# Designing a Minibinder for a GRAM Domain-Containing Protein

The target is a GRAM domain-containing protein from Bacteroidota, possibly just one domain of it.

Target sequence: MIFDSTYIDKKTEKELNALLGKSFGLRDRLRMGGVGSHRMVIDKASIGFTSILSKATGIVYGSMELRPTGILLHFNVKNTNYSWAVPFYRLTVYQSDYFSIHANGEFISFRKDKNFIRNKAFLNKMVERRNTLVQSASMYTSA

Starting binder: NDFFDLFEDDFTYESIIKKLKKIRKESKNESQMIKEAEELIYKYFKKNGGSKYWGNITEKELMKFLKEIQQ

The two are predicted to dock like this:
Amino acid sequence: MIFDSTYIDKKTEKELNALLGKSFGLRDRLRMGGVGSHRMVIDKASIGFTSILSKATGIVYGSMELRPTGILLHFNVKNTNYSWAVPFYRLTVYQSDYFSIHANGEFISFRKDKNFIRNKAFLNKMVERRNTLVQSASMYTSA
Amino acid sequence: NDFFDLFEDDFTYESIIKKLKKIRKESKNESQMIKEAEELIYKYFKKNGGSKYWGNITEKELMKFLKEIQQ
Repeated sequence: MIFDSTYIDKKTEKELNALLGKSFGLRDRLRMGGVGSHRMVIDKASIGFTSILSKATGIVYGSMELRPTGILLHFNVKNTNYSWAVPFYRLTVYQSDYFSIHANGEFISFRKDKNFIRNKAFLNKMVERRNTLVQSASMYTSA
Repeated sequence: NDFFDLFEDDFTYESIIKKLKKIRKESKNESQMIKEAEELIYKYFKKNGGSKYWGNITEKELMKFLKEIQQ
């Protein structure tokens, strides 16, 4: 789900909450040490982002937000905020000379520079939550 | 004021709650309490890789939280 997030209406908010869970409250954010990443440089993206990213005249930054069952990947182009909602069950990570988020045939790749390196703690939290969710689902299917 | 909160690994949930309780107890007025609490929480998020870009704290949310934490 890729959408303009500059203004989020109630219908979109309901869809996001159904897909990813509600935004974490302050207590949970404190327990987790925050739920947002530092911004990173977007290096490449799949065809679904081409019309948006082609408008950019310079470097485009993205950041990630944790939700209970997935992530929101936020980026800004020409004063418009865009977001990509990715539930953990569709999330694939590819890691090489760059770091990529893949879901539903789309991807966004981040440059592994000092901006990215600052996100080690966030990425560990993301992977741990995803793995815990997958492990909990496996335990349920044994019934 | 809190020299003993030095460069230790004290950016844990428990340590932040202790610091927030101290701010609540010692601040002279609500405006100062809110300012000090916000600064602490955002410093904590920033240190742990979090960003405030997608998680701004409203004054109402923060006041509610500060009133709810146990002494």

All structures and outcomes below are computed predictions that no experiment has verified.

## 1. I41L

Binder Ile41, in helix 3, rests against target Leu30. What does I41L do?

Predicted binding is weaker, so the starting design remains the running best. Leu41 meets target Leu26 instead, the binder shifts, and its Trp54 and Gly55 lose contacts. Both side chains are hydrophobic, so shape probably makes the difference.

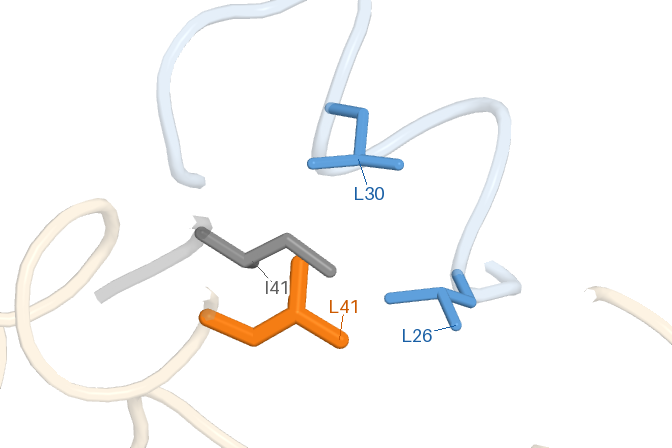
I41L beside target Leu26 and Leu30, with the old side chain gray, the new one orange and target residues blue. The close-ups each come from a single predicted structure, whose polar contacts are dashed; the discussion ignores those that don't recur across predictions.

## 2. N56S

Binder Asn56, in a loop, only grazes target Arg29. Does N56S matter?

The change is predicted to be tolerated, scoring about level with the running best, and is not kept. Serine, also small and polar, makes the same marginal contact.

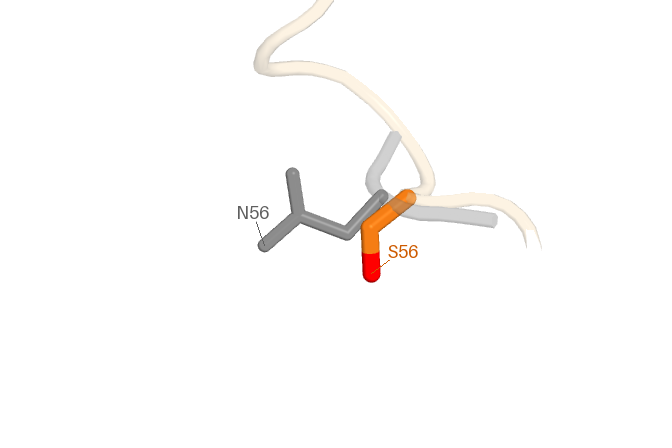
N56S, with no target residue near enough to draw.

## 3. S51L/F65D/I69N

Binder Phe65, in helix 5, lies against target Leu26, Arg27 and Leu30. Ser51 brushes target Gly36 and Ser37, and Ile69 brushes Arg27. How does S51L/F65D/I69N fare?

It scores far below the running best, and the binder cannot be placed reliably. Putting charged aspartate against two leucines is the likeliest cause, though no change is isolated.

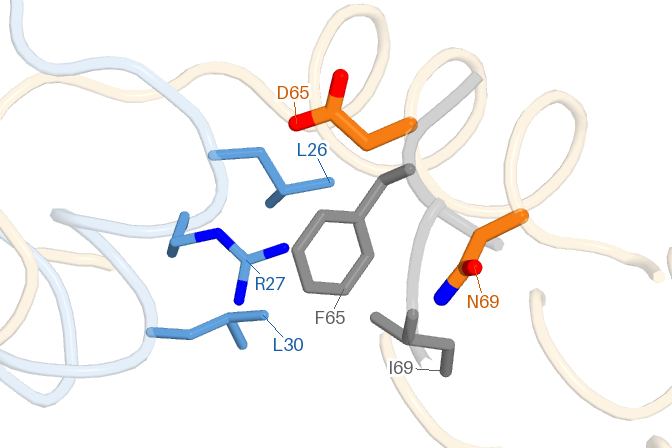
F65D and I69N overlaid on the earlier pose, with target Leu26, Arg27 and Leu30.

## 4. F45W

Binder Phe45, in helix 3, contacts target Arg29, Leu30, Gly33 and Gly34. What follows from F45W?

It is predicted to weaken binding. Trp45 keeps those partners, adds target Leu26 and hydrogen-bonds to the Arg29 backbone. The contacts do not explain the loss; perhaps the larger ring fits awkwardly.

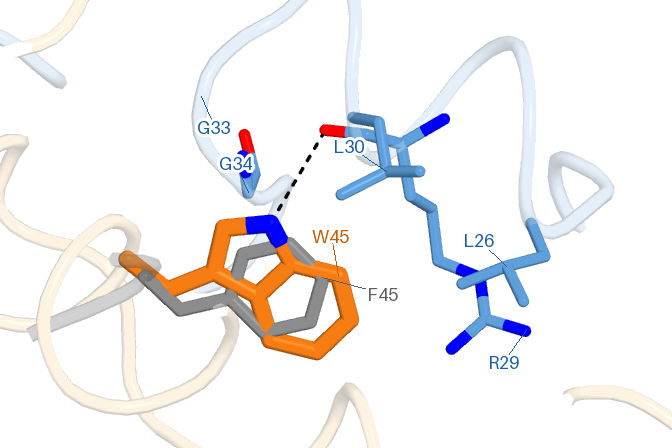
F45W with target Leu26, Arg29, Leu30, Gly33 and Gly34.

## 5. Y44F/S51R/Y53D

Binder Tyr44, in helix 3, touches target Leu30 and Gly33 and hydrogen-bonds to the Leu30 backbone. In helix 4, Ser51 skims target Gly36 and Ser37, and Tyr53 skims Asn81. What does Y44F/S51R/Y53D bring?

Predicted binding is stronger, and this variant becomes the running best. In a shifted pose, Phe44 keeps the packing and Arg51 grazes target Ser37. Asp53 nestles against target Gly34 and Val35, hydrogen-bonds to the Val35 and Gly36 backbone, and bonds to Arg29 through its own backbone. Binder Ile41 moves from target Leu30 to Leu26. Aspartate suits a loop's exposed amides, which may explain the gain, but the three changes share the credit.

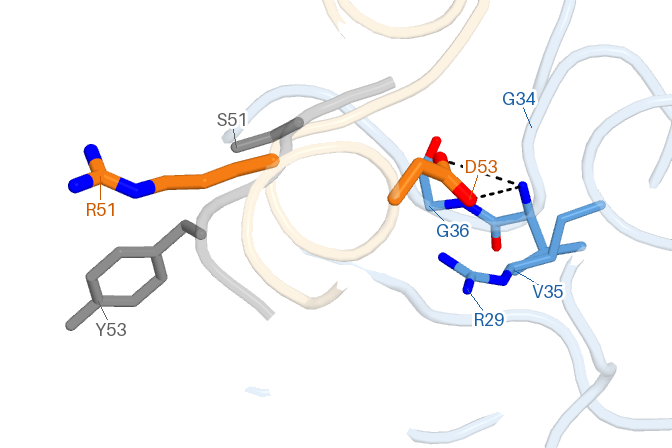
Y53D and S51R, the old binder overlaid on the new pose, with target Arg29, Gly34, Val35 and Gly36.

## 6. F44Q/G50Y/K52Y

Binder Phe44 touches target Leu30 and Gly33, loop residue Gly50 shares a backbone hydrogen bond with target Gly36, and Lys52 meets target His74. Where does F44Q/G50Y/K52Y land?

It scores below the running best. Tyr50 reaches target Gly33, Gly34, Ala121, Phe122 and Lys125, but Gln44 and Tyr52 find no steady partner. The binder shifts, and its Glu61 loses a salt bridge to target Arg29. These losses apparently outweigh the new surface.

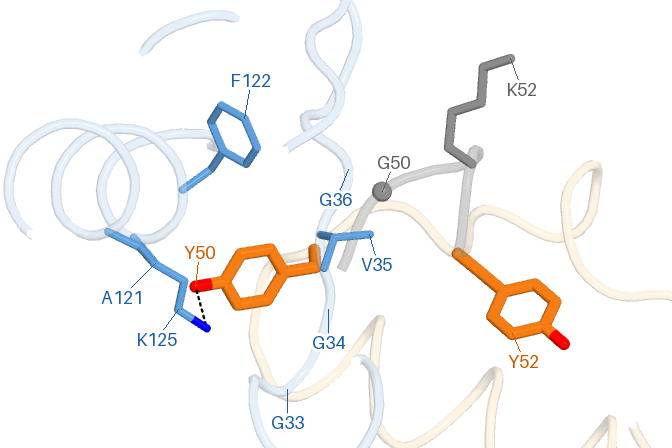
G50Y and K52Y with target Gly33 through Gly36, Ala121, Phe122 and Lys125.

## 7. N56G

Binder Asn56 still just grazes target Arg29. What is the effect of N56G?

The change is predicted to be damaging. Gly56 has no steady target contact. Since serine is tolerated in the starting design, glycine may make this loop too flexible.

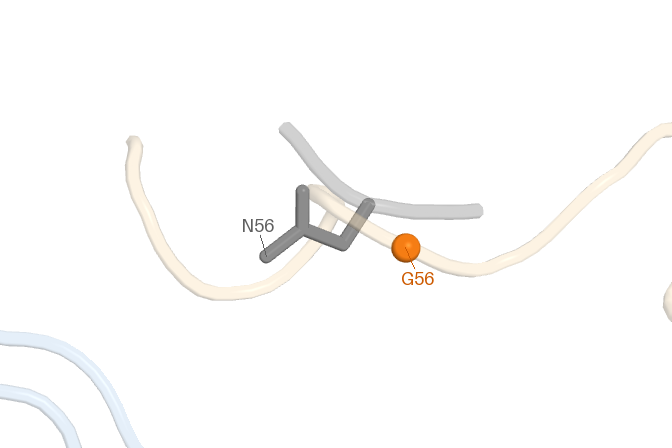
N56G, the old binder overlaid on the new pose, with no target residue in range.

## 8. Y13V/I16M/I69M

Binder Tyr13, in helix 2, hydrogen-bonds to target Arg27 and leans on Leu30 and Arg31. Ile16 and Ile69 lightly touch target Leu30 and Arg27, respectively. How does Y13V/I16M/I69M compare?

Predicted binding is far weaker, and no dependable pose emerges. Losing the tyrosine's broad ring is a plausible cause, although either methionine could contribute.

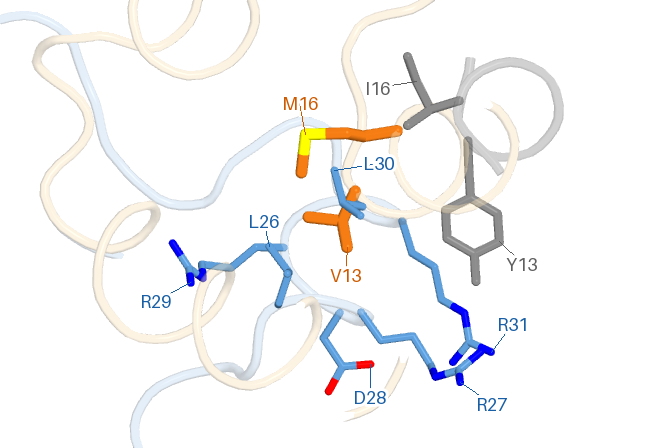
Y13V and I16M overlaid on the earlier pose, with target Leu26 through Arg31.

## 9. F44M/R51K/E61R

Binder Glu61, in helix 5, forms a salt bridge with target Arg29, touches Leu26 and hydrogen-bonds to its backbone. Phe44 covers target Leu30 and Gly33, while Arg51 skims Ser37. What comes of F44M/R51K/E61R?

The variant scores far below the running best. Met44 preserves the packing, but Lys51 and Arg61 lack steady contacts, and binder Gly50 loses its bond to target Gly36. Repulsion between Arg61 and target Arg29 probably contributes.

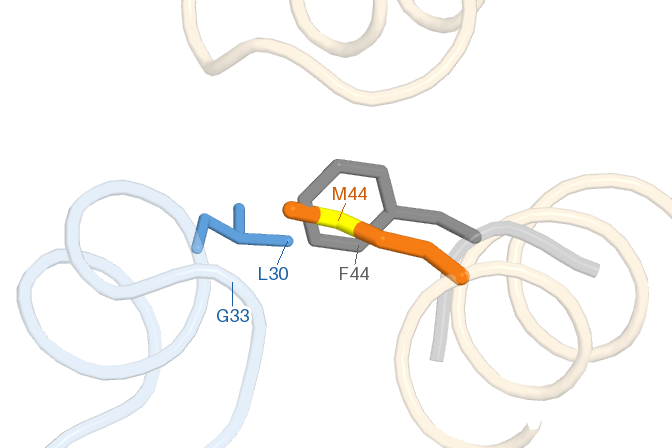
F44M with target Leu30 and Gly33.

## 10. I16V

Binder Ile16, in helix 2, scarcely reaches target Leu30. What does I16V do?

It is predicted to strengthen binding and is carried forward. Val16 remains marginal, but binder Asn56 gains a backbone hydrogen bond to target Arg29, and Ile57 meets target Leu26. Binder Arg51 also nears the like-charged target Arg39. The benefit seems indirect, perhaps from the helices settling around a smaller side chain.

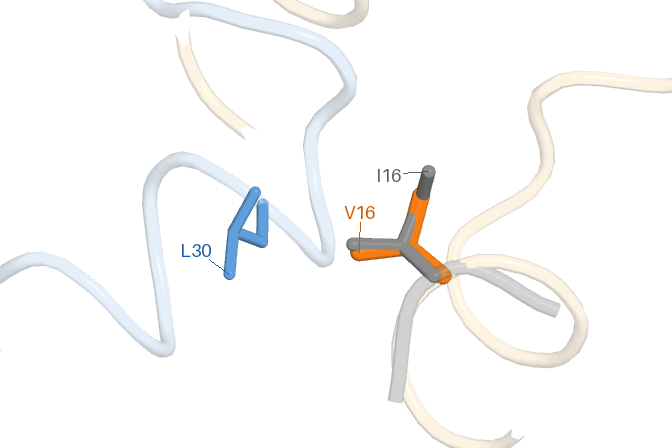
I16V with target Leu30.

## 11. Y13P

Binder Tyr13 now rests on target Leu30 and Arg31. How does Y13P fare?

It is predicted to be severely damaging. Pro13 touches the same residues, but the pose shifts and binder Arg51 and Asn56 lose their backbone bonds to the target. Proline lacks an amide hydrogen and may distort helix 2, besides offering less surface.

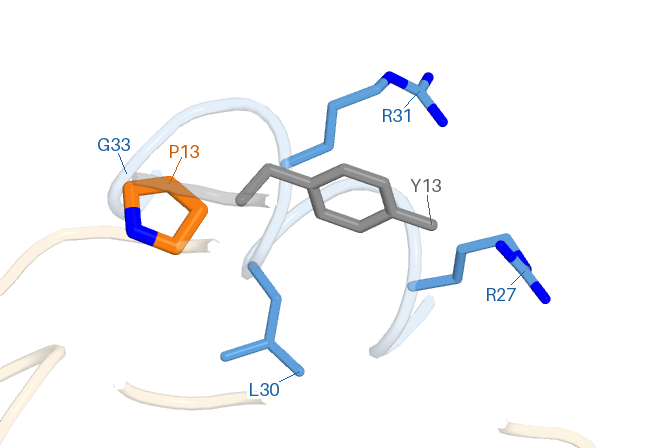
Y13P with target Arg27, Leu30, Arg31 and Gly33.

## 12. Y13V/K52N/F65M

Binder Tyr13 contacts target Leu30 and Arg31, Lys52 contacts target Glu65 and His74, and binder Phe65 contacts target Leu26, Arg27 and Leu30. What happens with Y13V/K52N/F65M?

Predicted binding is much weaker. Val13 keeps its partners, Asn52 merely brushes target Gly36, and Met65 lies against target Leu26 and Arg29. The binder shifts and helix 3 loses some packing. Removing two aromatic rings may loosen the hold on the target helix.

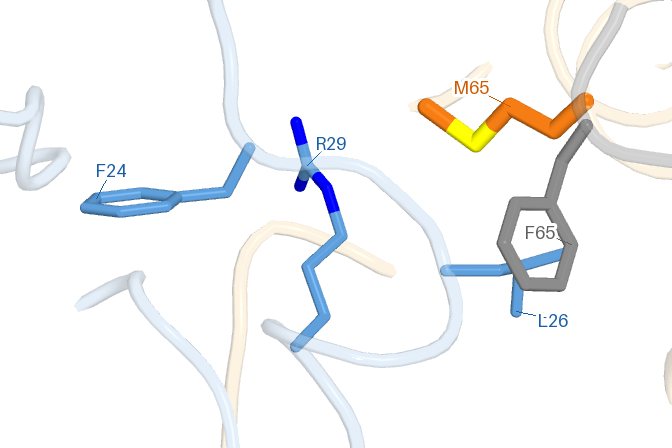
F65M, the old binder overlaid on the new pose, with target Phe24, Leu26 and Arg29.

## 13. F44H/K52W/D53I

Binder Phe44 sits on target Leu30 and Gly33, Lys52 on target Glu65 and His74, and Asp53 along the target's Gly34 to Gly36 loop. Where does F44H/K52W/D53I stand?

It scores far below the running best. His44 touches target Leu30 and bonds to its backbone, but Trp52 and Ile53 make no steady contact. In the shifted pose, binder Gly50 and Arg51 lose their backbone bonds too. Isoleucine cannot replace aspartate's side-chain hydrogen bonds, which is likely part of the cost.

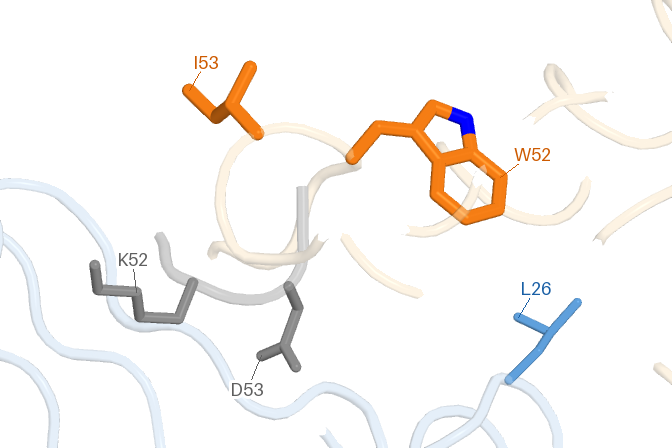
D53I and K52W, the old binder overlaid on the new pose, with target Leu26.

## 14. E61L

Binder Glu61 engages target Leu26 and Arg29. What does E61L do on its own?

It is predicted to weaken binding. Leu61 hardly reaches either residue and forms neither the salt bridge nor the hydrogen bond. Together with the Arg61 variant, this suggests that negative charge matters here.

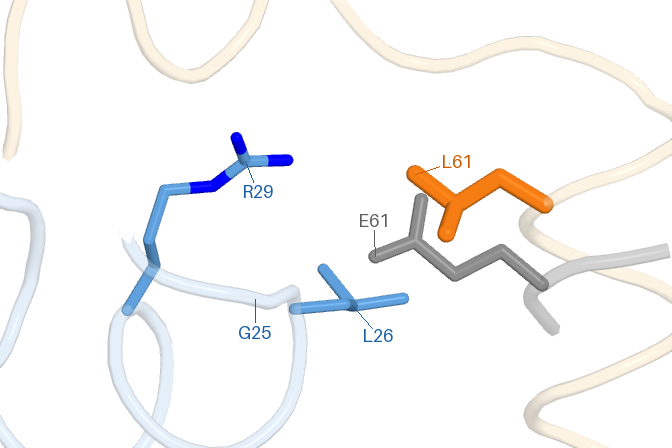
E61L with target Gly25, Leu26 and Arg29.

## 15. R51P/K52Q/L62V

Binder Arg51 shares a backbone bond with target Ser37 and sits near Arg39. Lys52 touches target Glu65 and His74, and Leu62, in helix 5, grazes target Leu26. How does R51P/K52Q/L62V compare?

It scores above the running best and replaces it. Pro51 rests against target Arg39, Gln52 keeps lysine's partners, and Val62 stays peripheral. Relief of repulsion between the arginines is a reasonable explanation, though untested alone.

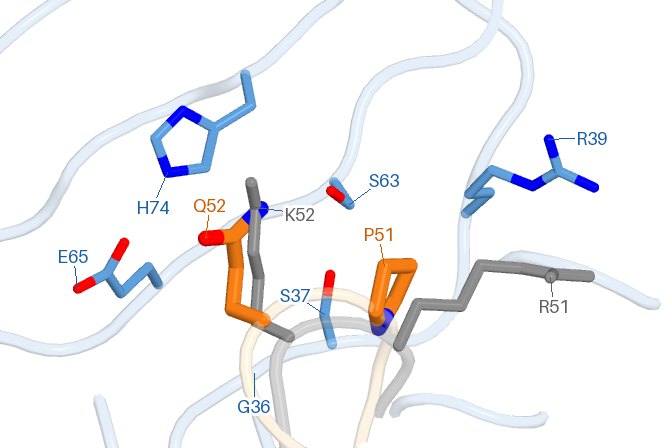
K52Q and R51P with target Gly36, Ser37, Arg39, Ser63, Glu65 and His74.

## 16. I41F

Binder Ile41 now lies against target Leu26. What follows from I41F?

Predicted binding is weaker, although Phe41 reaches both target Leu26 and Leu30. The contacts do not account for this. With leucine also scoring lower, the site may prefer isoleucine's shape, branched near the backbone.

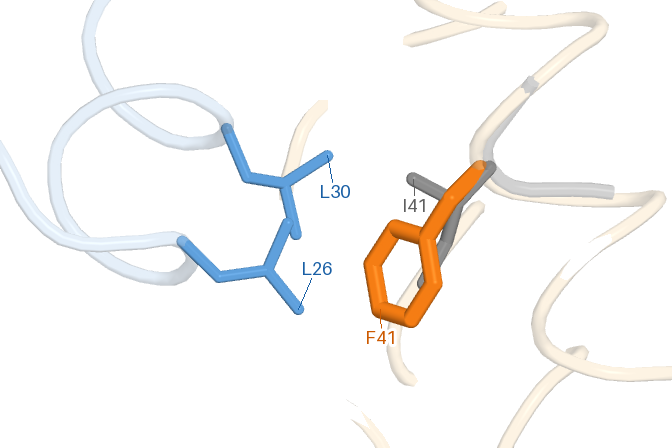
I41F with target Leu26 and Leu30.

## 17. F11H/F44Y/G50N

Binder Phe11, in a loop, has no steady target contact. Phe44 touches target Leu30 and Gly33, and Gly50 bonds to the target's Gly36 backbone. What does F11H/F44Y/G50N bring?

It is predicted to be very damaging. His11 stays off the target, and Tyr44 restores the bond to the Leu30 backbone. Asn50 trades the Gly36 bond for contact with target Ser37, while binder Pro51 leaves target Arg39. The binder's loop may need glycine, but the other changes cannot be excluded.

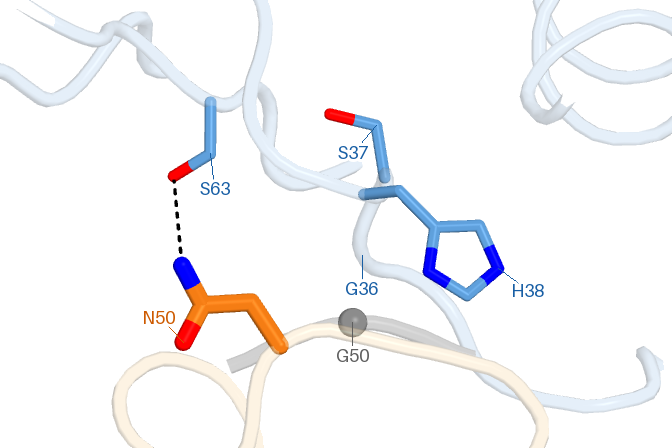
G50N with target Gly36, Ser37, His38 and Ser63.

## What this target wants

The overall best is variant 15, which carries I16V/Y44F/R51P/K52Q/Y53D/L62V, its Pro51 replacing the original serine by way of arginine. It scores far above the start, with a confidently predicted interface.

Final binder: NDFFDLFEDDFTYESVIKKLKKIRKESKNESQMIKEAEELIYKFFKKNGGPQDWGNITEKEVMKFLKEIQQ

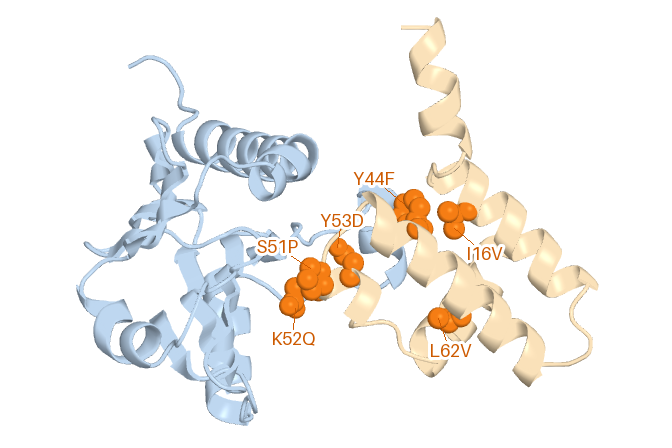
The final complex, target pale blue and binder pale orange, with side chains that differ from the start as orange spheres.

The predictions favor a hydrophobic, largely aromatic cradle around target Leu26 and Leu30, built from binder Tyr13, Ile41, Phe44, Phe45 and Phe65. Beside it, they favor acidic Glu61 paired with target Arg29, which also bonds to the backbone of binder Asp53 and Asn56.

Along the target's Gly34 to Arg39 loop, they favor binder Gly50 for its backbone bond, Asp53 as a short hydrogen-bond acceptor, and uncharged Pro51 against target Arg39. Polar Gln52 covers target Glu65 and His74, and valine is preferred to isoleucine at binder position 16.

They disfavor larger rings at binder positions 41 and 45, leucine at 41, proline at 13, glycine at 56 and loss of the acid at 61. Combined changes also warn against replacing Gly50, Asp53 or Phe65. Extra contacts alone do not ensure stronger predicted binding.